An isoleucine on a strand of the target, the DUF370 domain-containing protein from Schwartzia succinivorans, offers a partner both a nonpolar side chain and a backbone available for hydrogen bonding. A 74-residue minibinder with three helices lies across this strand and the helices around it.

Target sequence: MFLHIGGDYSVAFADILSIHDYEKTVKNAANRDFLEKRRESIIDISDSEPKSIIVTPDKLYISAISTLTLKGRMEKWMK

Starting binder: EEEEEEYLIFQVAMAVVSEEAEEGGGGDIFGELEELKKKAKKFLKKTKNEKVRKFLKKRIKLYEEFLDLYKEDE

The predicted pose of the binder on its target:
Amino acid sequence: MFLHIGGDYSVAFADILSIHDYEKTVKNAANRDFLEKRRESIIDISDSEPKSIIVTPDKLYISAISTLTLKGRMEKWMK
Amino acid sequence: EEEEEEYLIFQVAMAVVSEEAEEGGGGDIFGELEELKKKAKKFLKKTKNEKVRKFLKKRIKLYEEFLDLYKEDE
């Protein structure tokens, strides 16, 4: 099962550790410190306003697709 | 019961989406990953489906490996 997260990128469900709202995430200082420590692993695939962060073991993806939209895409896989 | 395997995998996958609860420590990525690991362990205790158990064990290992990387930066 793969989740499309923007552009030409898709991530296997098994590799997705967590999905977070971008704005809420960057408002938290501990999260900003975490992202800075991992900045070389960040792939920004948002062409517009960033809306979500997808955490995988290897990379962190910044996507213009909202967490609600991504959740809906995952729900459709069960149908 | 066999179709519940996919449903349980889906429910575990849906838990990875951060909830909109944002007050205090609930927004900490590290803390969220610890909670997700705990939820996966709880599910592992409840299911006897081998495919779901393999999925959960793999996820728990991934969470542990990721959290170890964060702990290394202490």
């Amino acid at each position: 099962m793969f989740l499309h997260i923007g552009g030409d990128y898709s991530v296997a469900f098994a590799d997705i550790l967590s999905i977070h709202d971008y704005e809420k995430t960057v408002k938290n200082a501990a999260n900003r410190d975490f992202l800075e420590k991992r900045r070389e692993s960040i792939i920004d695939i948002s062409d517009s306003e960033p809306k979500s962060i997808i955490v995988t073991p290897d990379k962190l993806y910044i996507s213009a697709i909202s967490t609600l939209t991504l959740k809906g895409r995952m729900e459709k896989w069960m149908k | 019961e066999e179709e519940e395997e996919e449903y349980l995998i889906f429910q575990v996958a849906m838990a990875v989406v951060s909830e909109e609860a944002e007050e205090g420590g609930g927004g900490d990525i590290f803390g969220e990953l610890e909670e997700l690991k705990k939820k996966a362990k709880k599910f592992l205790k409840k299911t006897k489906n081998e495919k779901v158990r393999k999925f959960l064990k793999k996820r728990i290992k991934l969470y542990e490996e990721f959290l170890d990387l964060y702990k290394e930066d202490e």

All structures and binding outcomes here are computed predictions, and none comes from an experiment.

## Step 1: D28F, I29V, F55H

With D28F, I29V and F55H, the binder scores below the start. V29 keeps the backbone hydrogen bond to target N31 but loses isoleucine's packing against target H20, T25, N31 and F34. Valine is probably too short, although F28, now against target A30, and H55, still against target A14, may contribute.

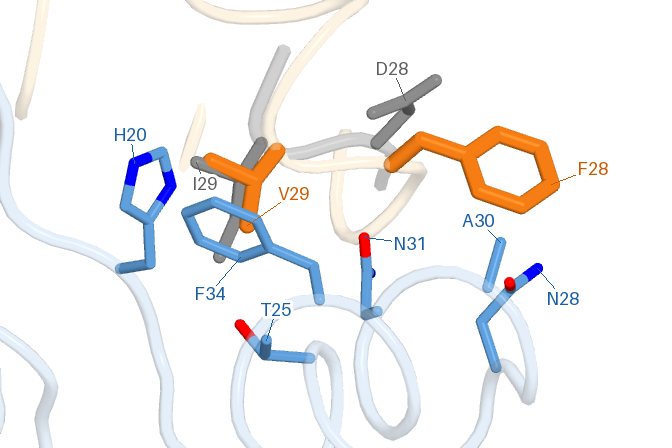
I29V and D28F near target H20, T25, A30 and N31, with old side chains gray, new ones orange and target residues blue. Dashes in these pictures mark polar contacts in a single prediction; a bond that most other predictions lack is treated as absent in the text.

## Step 2: F10Y, E20Q, Y63F

F10Y, E20Q and Y63F leave predicted affinity about level, so the start remains the running best. Y10 adds contacts with target F13, M74 and E75, and Q20 meets target I19 and H20. Lacking a hydroxyl, F63 loses the hydrogen bond to target L17's backbone, perhaps offsetting those gains.

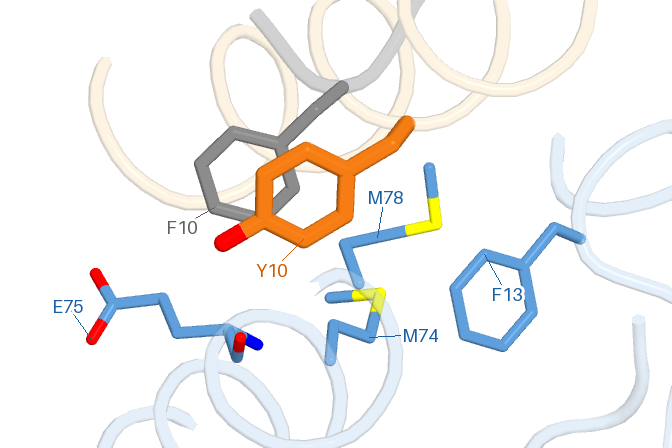
F10Y beside target F13, M74, E75 and M78.

## Step 3: E32F, L33W

The predicted effect of E32F and L33W is positive, and both are kept. F32 covers target S18 as well as H20. W33 trades leucine's contact with target L17 for one with target F34 and a hydrogen bond to target S18. Broad rings seem to suit this strand surface, though neither change is tested alone.

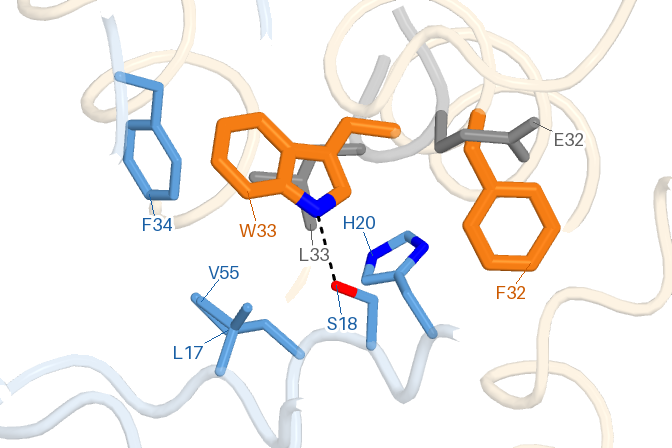
L33W and E32F with target L17, S18, H20 and F34.

## Step 4: F10Y, Q11R, I29L

F10Y, Q11R and I29L score level with the running best and are dropped. Y10 touches less of the target than F10 does in that design, and position 11 still has no stable partner. L29 loses target F34 but holds H20, T25 and N31, suggesting that leucine reaches far enough.

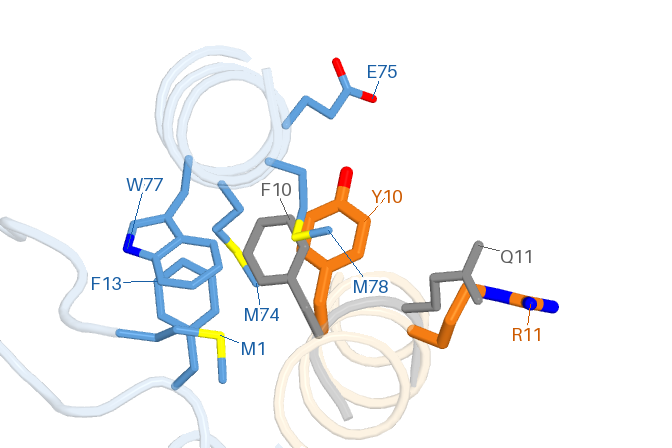
F10Y and Q11R near target F13, M74, E75 and M78.

## Step 5: F10T, A13I, K58R, E74Q

Together, F10T, A13I, K58R and E74Q score above the running best and replace it. T10 retains only target M78, while the larger I13 adds that methionine to its contact with target F13. Unlike the lysine, R58 forms a salt bridge with target D15; Q74 stays free. The new packing and charge pair plausibly outweigh the lost ring.

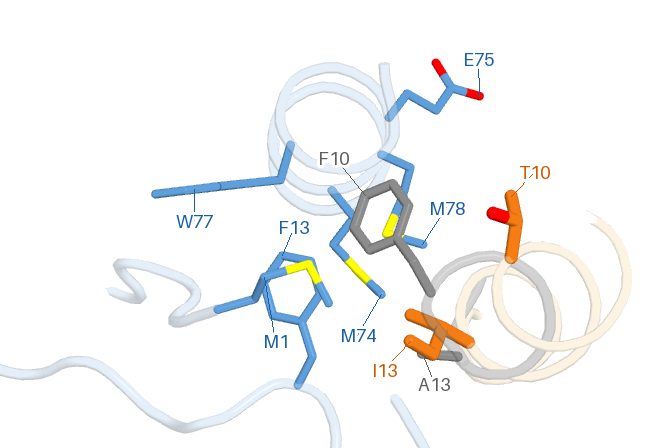
F10T and A13I beside target F13, M74 and M78.

## Step 6: I29M, Y70F

Predicted affinity is higher with I29M and Y70F, which are carried forward. M29 holds target H20, T25 and N31, though not F34. Without its hydroxyl, the ring at 70 leaves target K37 and R38 for A30 and N31, staying against F34. That uncharged setting may suit phenylalanine.

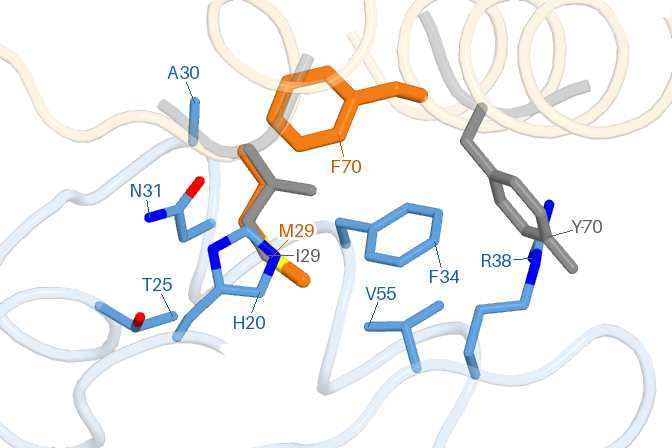
I29M and Y70F among target H20, A30, N31 and F34.

## Step 7: M29L, D73E

M29L and D73E have a neutral predicted effect and are set aside. L29 reproduces methionine's contacts. E73 loses aspartate's salt bridge to target R38 but lies along target F34, K37 and R38, so that bridge appears dispensable.

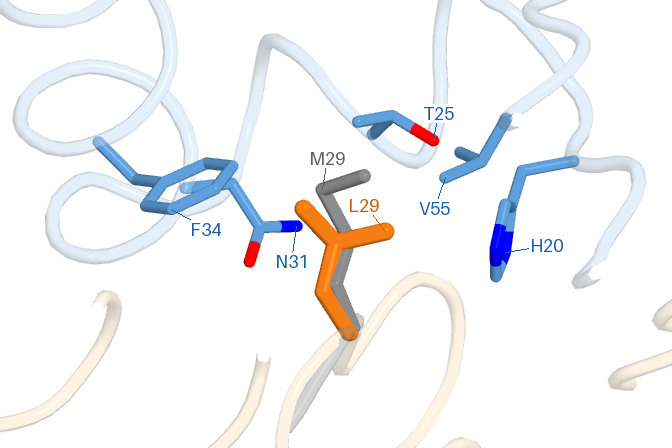
M29L with target H20, T25 and N31.

## Step 8: M14V, R59N, D73A

With M14V, R59N and D73A, predicted affinity is essentially unchanged, and the running best stands. V14 still meets target M74, E75 and M78, and A73 rests against target F34 and K37. The short N59 loses arginine's hydrogen bonds to the backbone of target A14 and I16. The contacts do not explain why this costs so little.

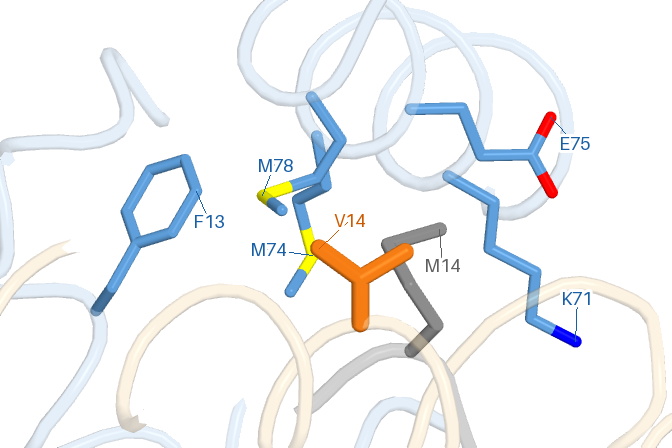
M14V beside target M74, E75 and M78.

## Step 9: V16G, V17I, D28N, L69E

V16G, V17I, D28N and L69E score below the running best. G16 preserves the backbone bond to target I19 but has no side chain to fit against target I16, L17 and I19. That loss probably outweighs I17 reaching target M74 and E69 pairing with target R38. Position 28 remains peripheral.

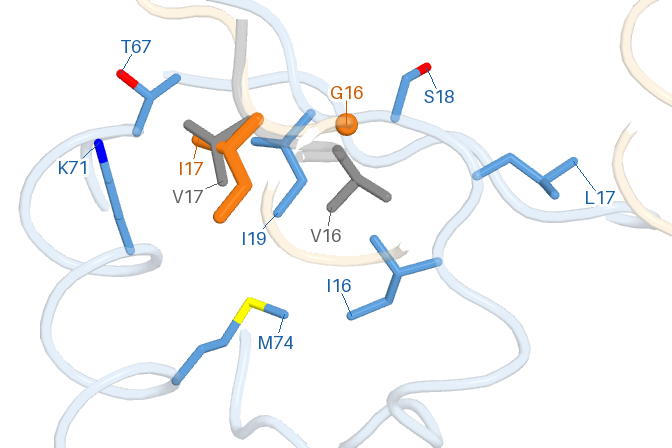
V16G and V17I near target I16, L17, I19 and M74.

## Step 10: V16L, D28E

The predicted effect of V16L and D28E is strongly negative. Binder residues 16 and 18 both lose their backbone hydrogen bonds to target I19, while E28, like the aspartate, only grazes the surface. The longer leucine likely pushes the binder's backbone away from the strand.

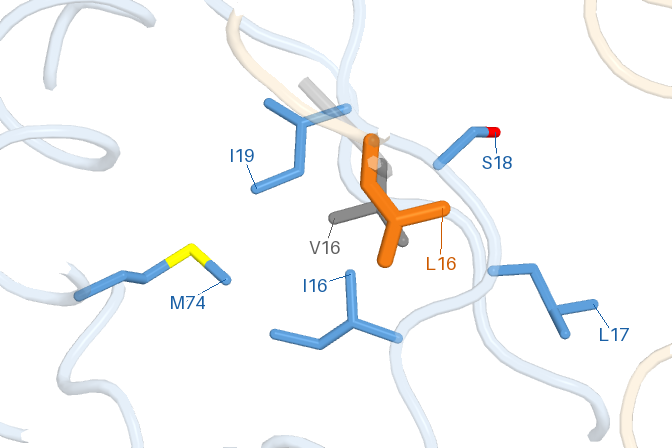
V16L against target I16, L17, S18 and I19.

## Step 11: V17I, S18W, E20Q, L69M

V17I, S18W, E20Q and L69M give lower predicted affinity. W18 leans on target K71 and gives up the backbone bond to target I19, while I17 shifts from target I19 and K71 to I16. Q20 loses a salt bridge to target K24; M69 still meets target R38. The bulky tryptophan may displace the loop.

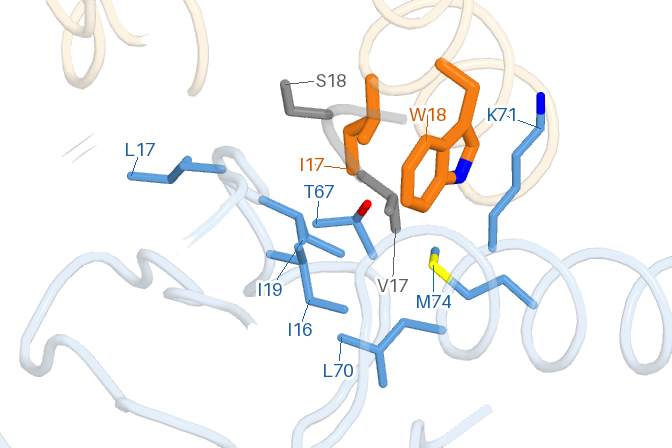
V17I and S18W near target I16, I19 and K71, with the old binder laid onto the new pose.

## Step 12: M29F, Y63E, F66E

The design with M29F, Y63E and F66E scores far below the running best. F29 adds target F34 and L35, but E63 loses both the packing and the hydrogen bond with target L17, and E66 lets go of target F34, V55 and P57. Replacing rings with charges over this nonpolar patch is the likely cause.

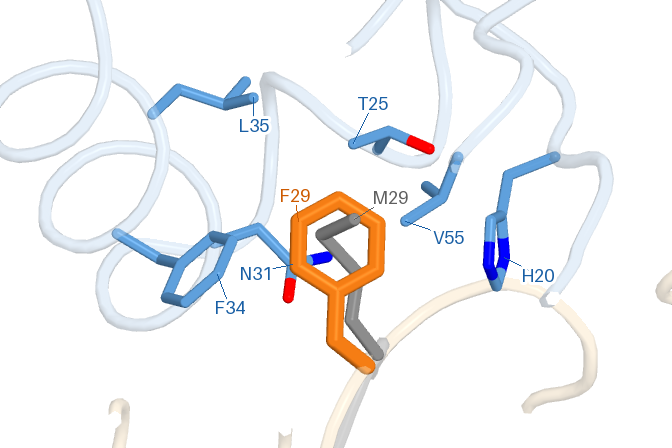
M29F among target H20, T25, N31, F34 and L35.

## Step 13: D28E, M29L

D28E and M29L score about even with the running best and are not adopted. Both positions keep their contacts. Because E28 is tolerated here, V16L becomes the more convincing explanation for step 10.

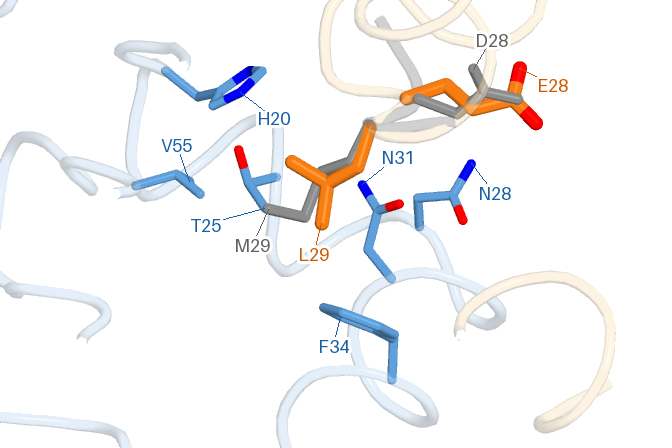
M29L and D28E near target H20, T25, N28 and N31.

## Step 14: V17I, A21E, D73A

V17I, A21E and D73A have a positive predicted effect and enter the running best. I17 adds target M74 to valine's I19 and K71. A73 exchanges the salt bridge with target R38 for contact with target F34, and neighboring Q74 now bonds to target A30's backbone. E21 has no stable partner. Added packing may help, but V17I and D73A each appeared earlier in sets that brought no gain, so credit is uncertain.

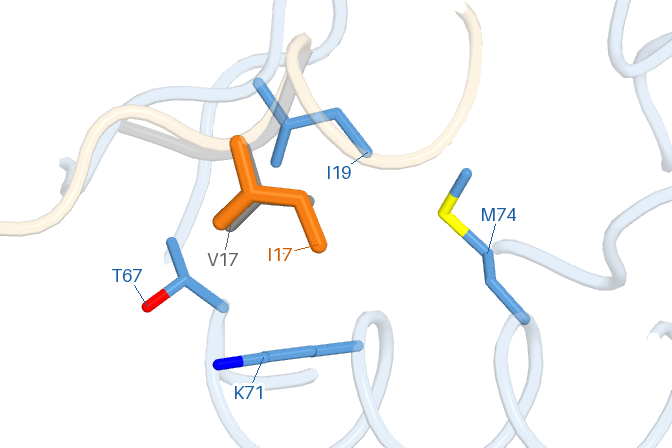
V17I beside target I19, K71 and M74.

## Step 15: G25A, R58L, Y63N, L69V

Predicted affinity is much lower with G25A, R58L, Y63N and L69V. L58 loses the links to target A14 and D15, and N63 scarcely reaches target L17. Near A25, binder G27 loses its backbone bond to target N31. These losses probably overwhelm V69's closer contact with target F34 and R38.

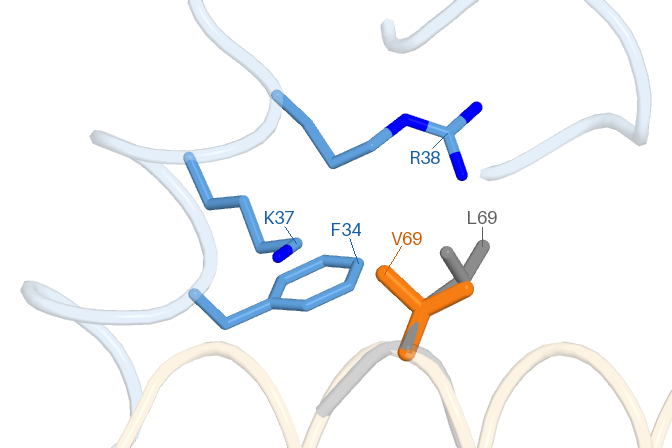
L69V with target F34, K37 and R38.

## Step 16: L36E, R59K, L69V

L36E, R59K and L69V score below the running best. K59 bonds to the backbone of target I16 but no longer A14, while V69 gains packing. Since step 8 tolerates losing both bonds, suspicion falls on E36, which puts a charge where leucine skims target L17 and S18.

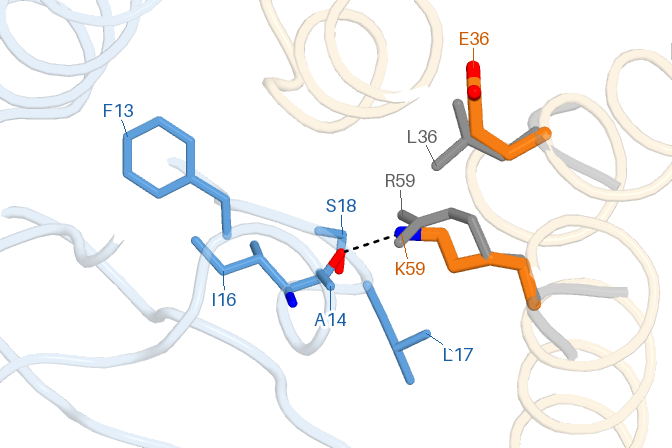
R59K and L36E near target A14, I16, L17 and S18.

## Step 17: Y7K, D28N

Y7K and D28N make no clear difference to predicted affinity and are not kept. Neither residue at position 7 engages the target steadily, and position 28 still only brushes target N28 and N31.

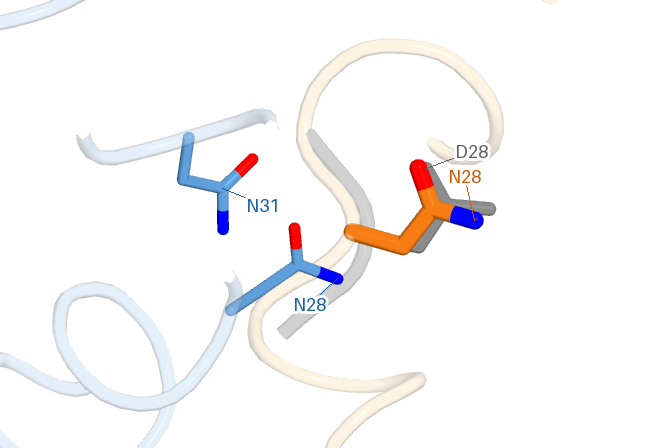
D28N beside target N28 and N31.

## What the target wants

The overall best design comes from step 14 and includes the changes of steps 3, 5 and 6. It scores far above the start, with a confidently predicted interface.

Final binder: EEEEEEYLITQVIMAVISEEEEEGGGGDMFGFWEELKKKAKKFLKKTKNEKVRKFLKRRIKLYEEFLDLFKEAQ

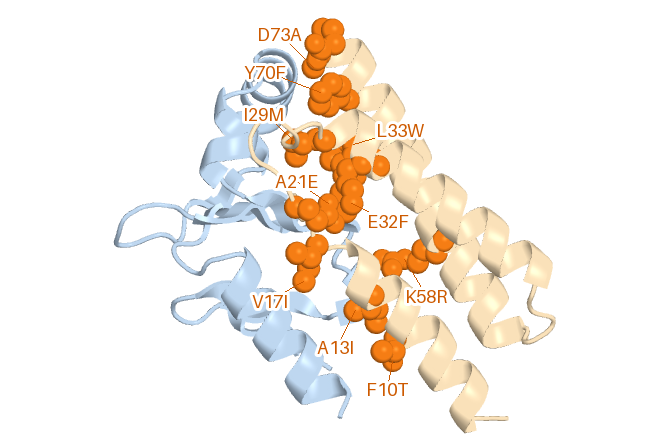
The final complex, with the target pale blue, the binder pale orange and side chains that differ from the start as orange spheres.

The predictions favor backbone hydrogen bonds from binder positions 16 and 18 to target I19, with valine at 16 and a small serine at 18. Aliphatic side chains at 13, 14 and 17 cover the region around target M74 and M78, and methionine, leucine or isoleucine at 29 reaches target H20 and T25. Aromatic rings are favored at 32 and 33 over target S18, and at 63, 66 and 70 around target L17 and F34. Arginine at 58 supplies a partner for target D15.

The predictions argue against glycine or leucine at 16, tryptophan at 18, valine at 29, and charged or small polar residues in place of the rings at 63 and 66, although each was tried alongside other changes. Binder positions 7, 10 and 28 appear more forgiving.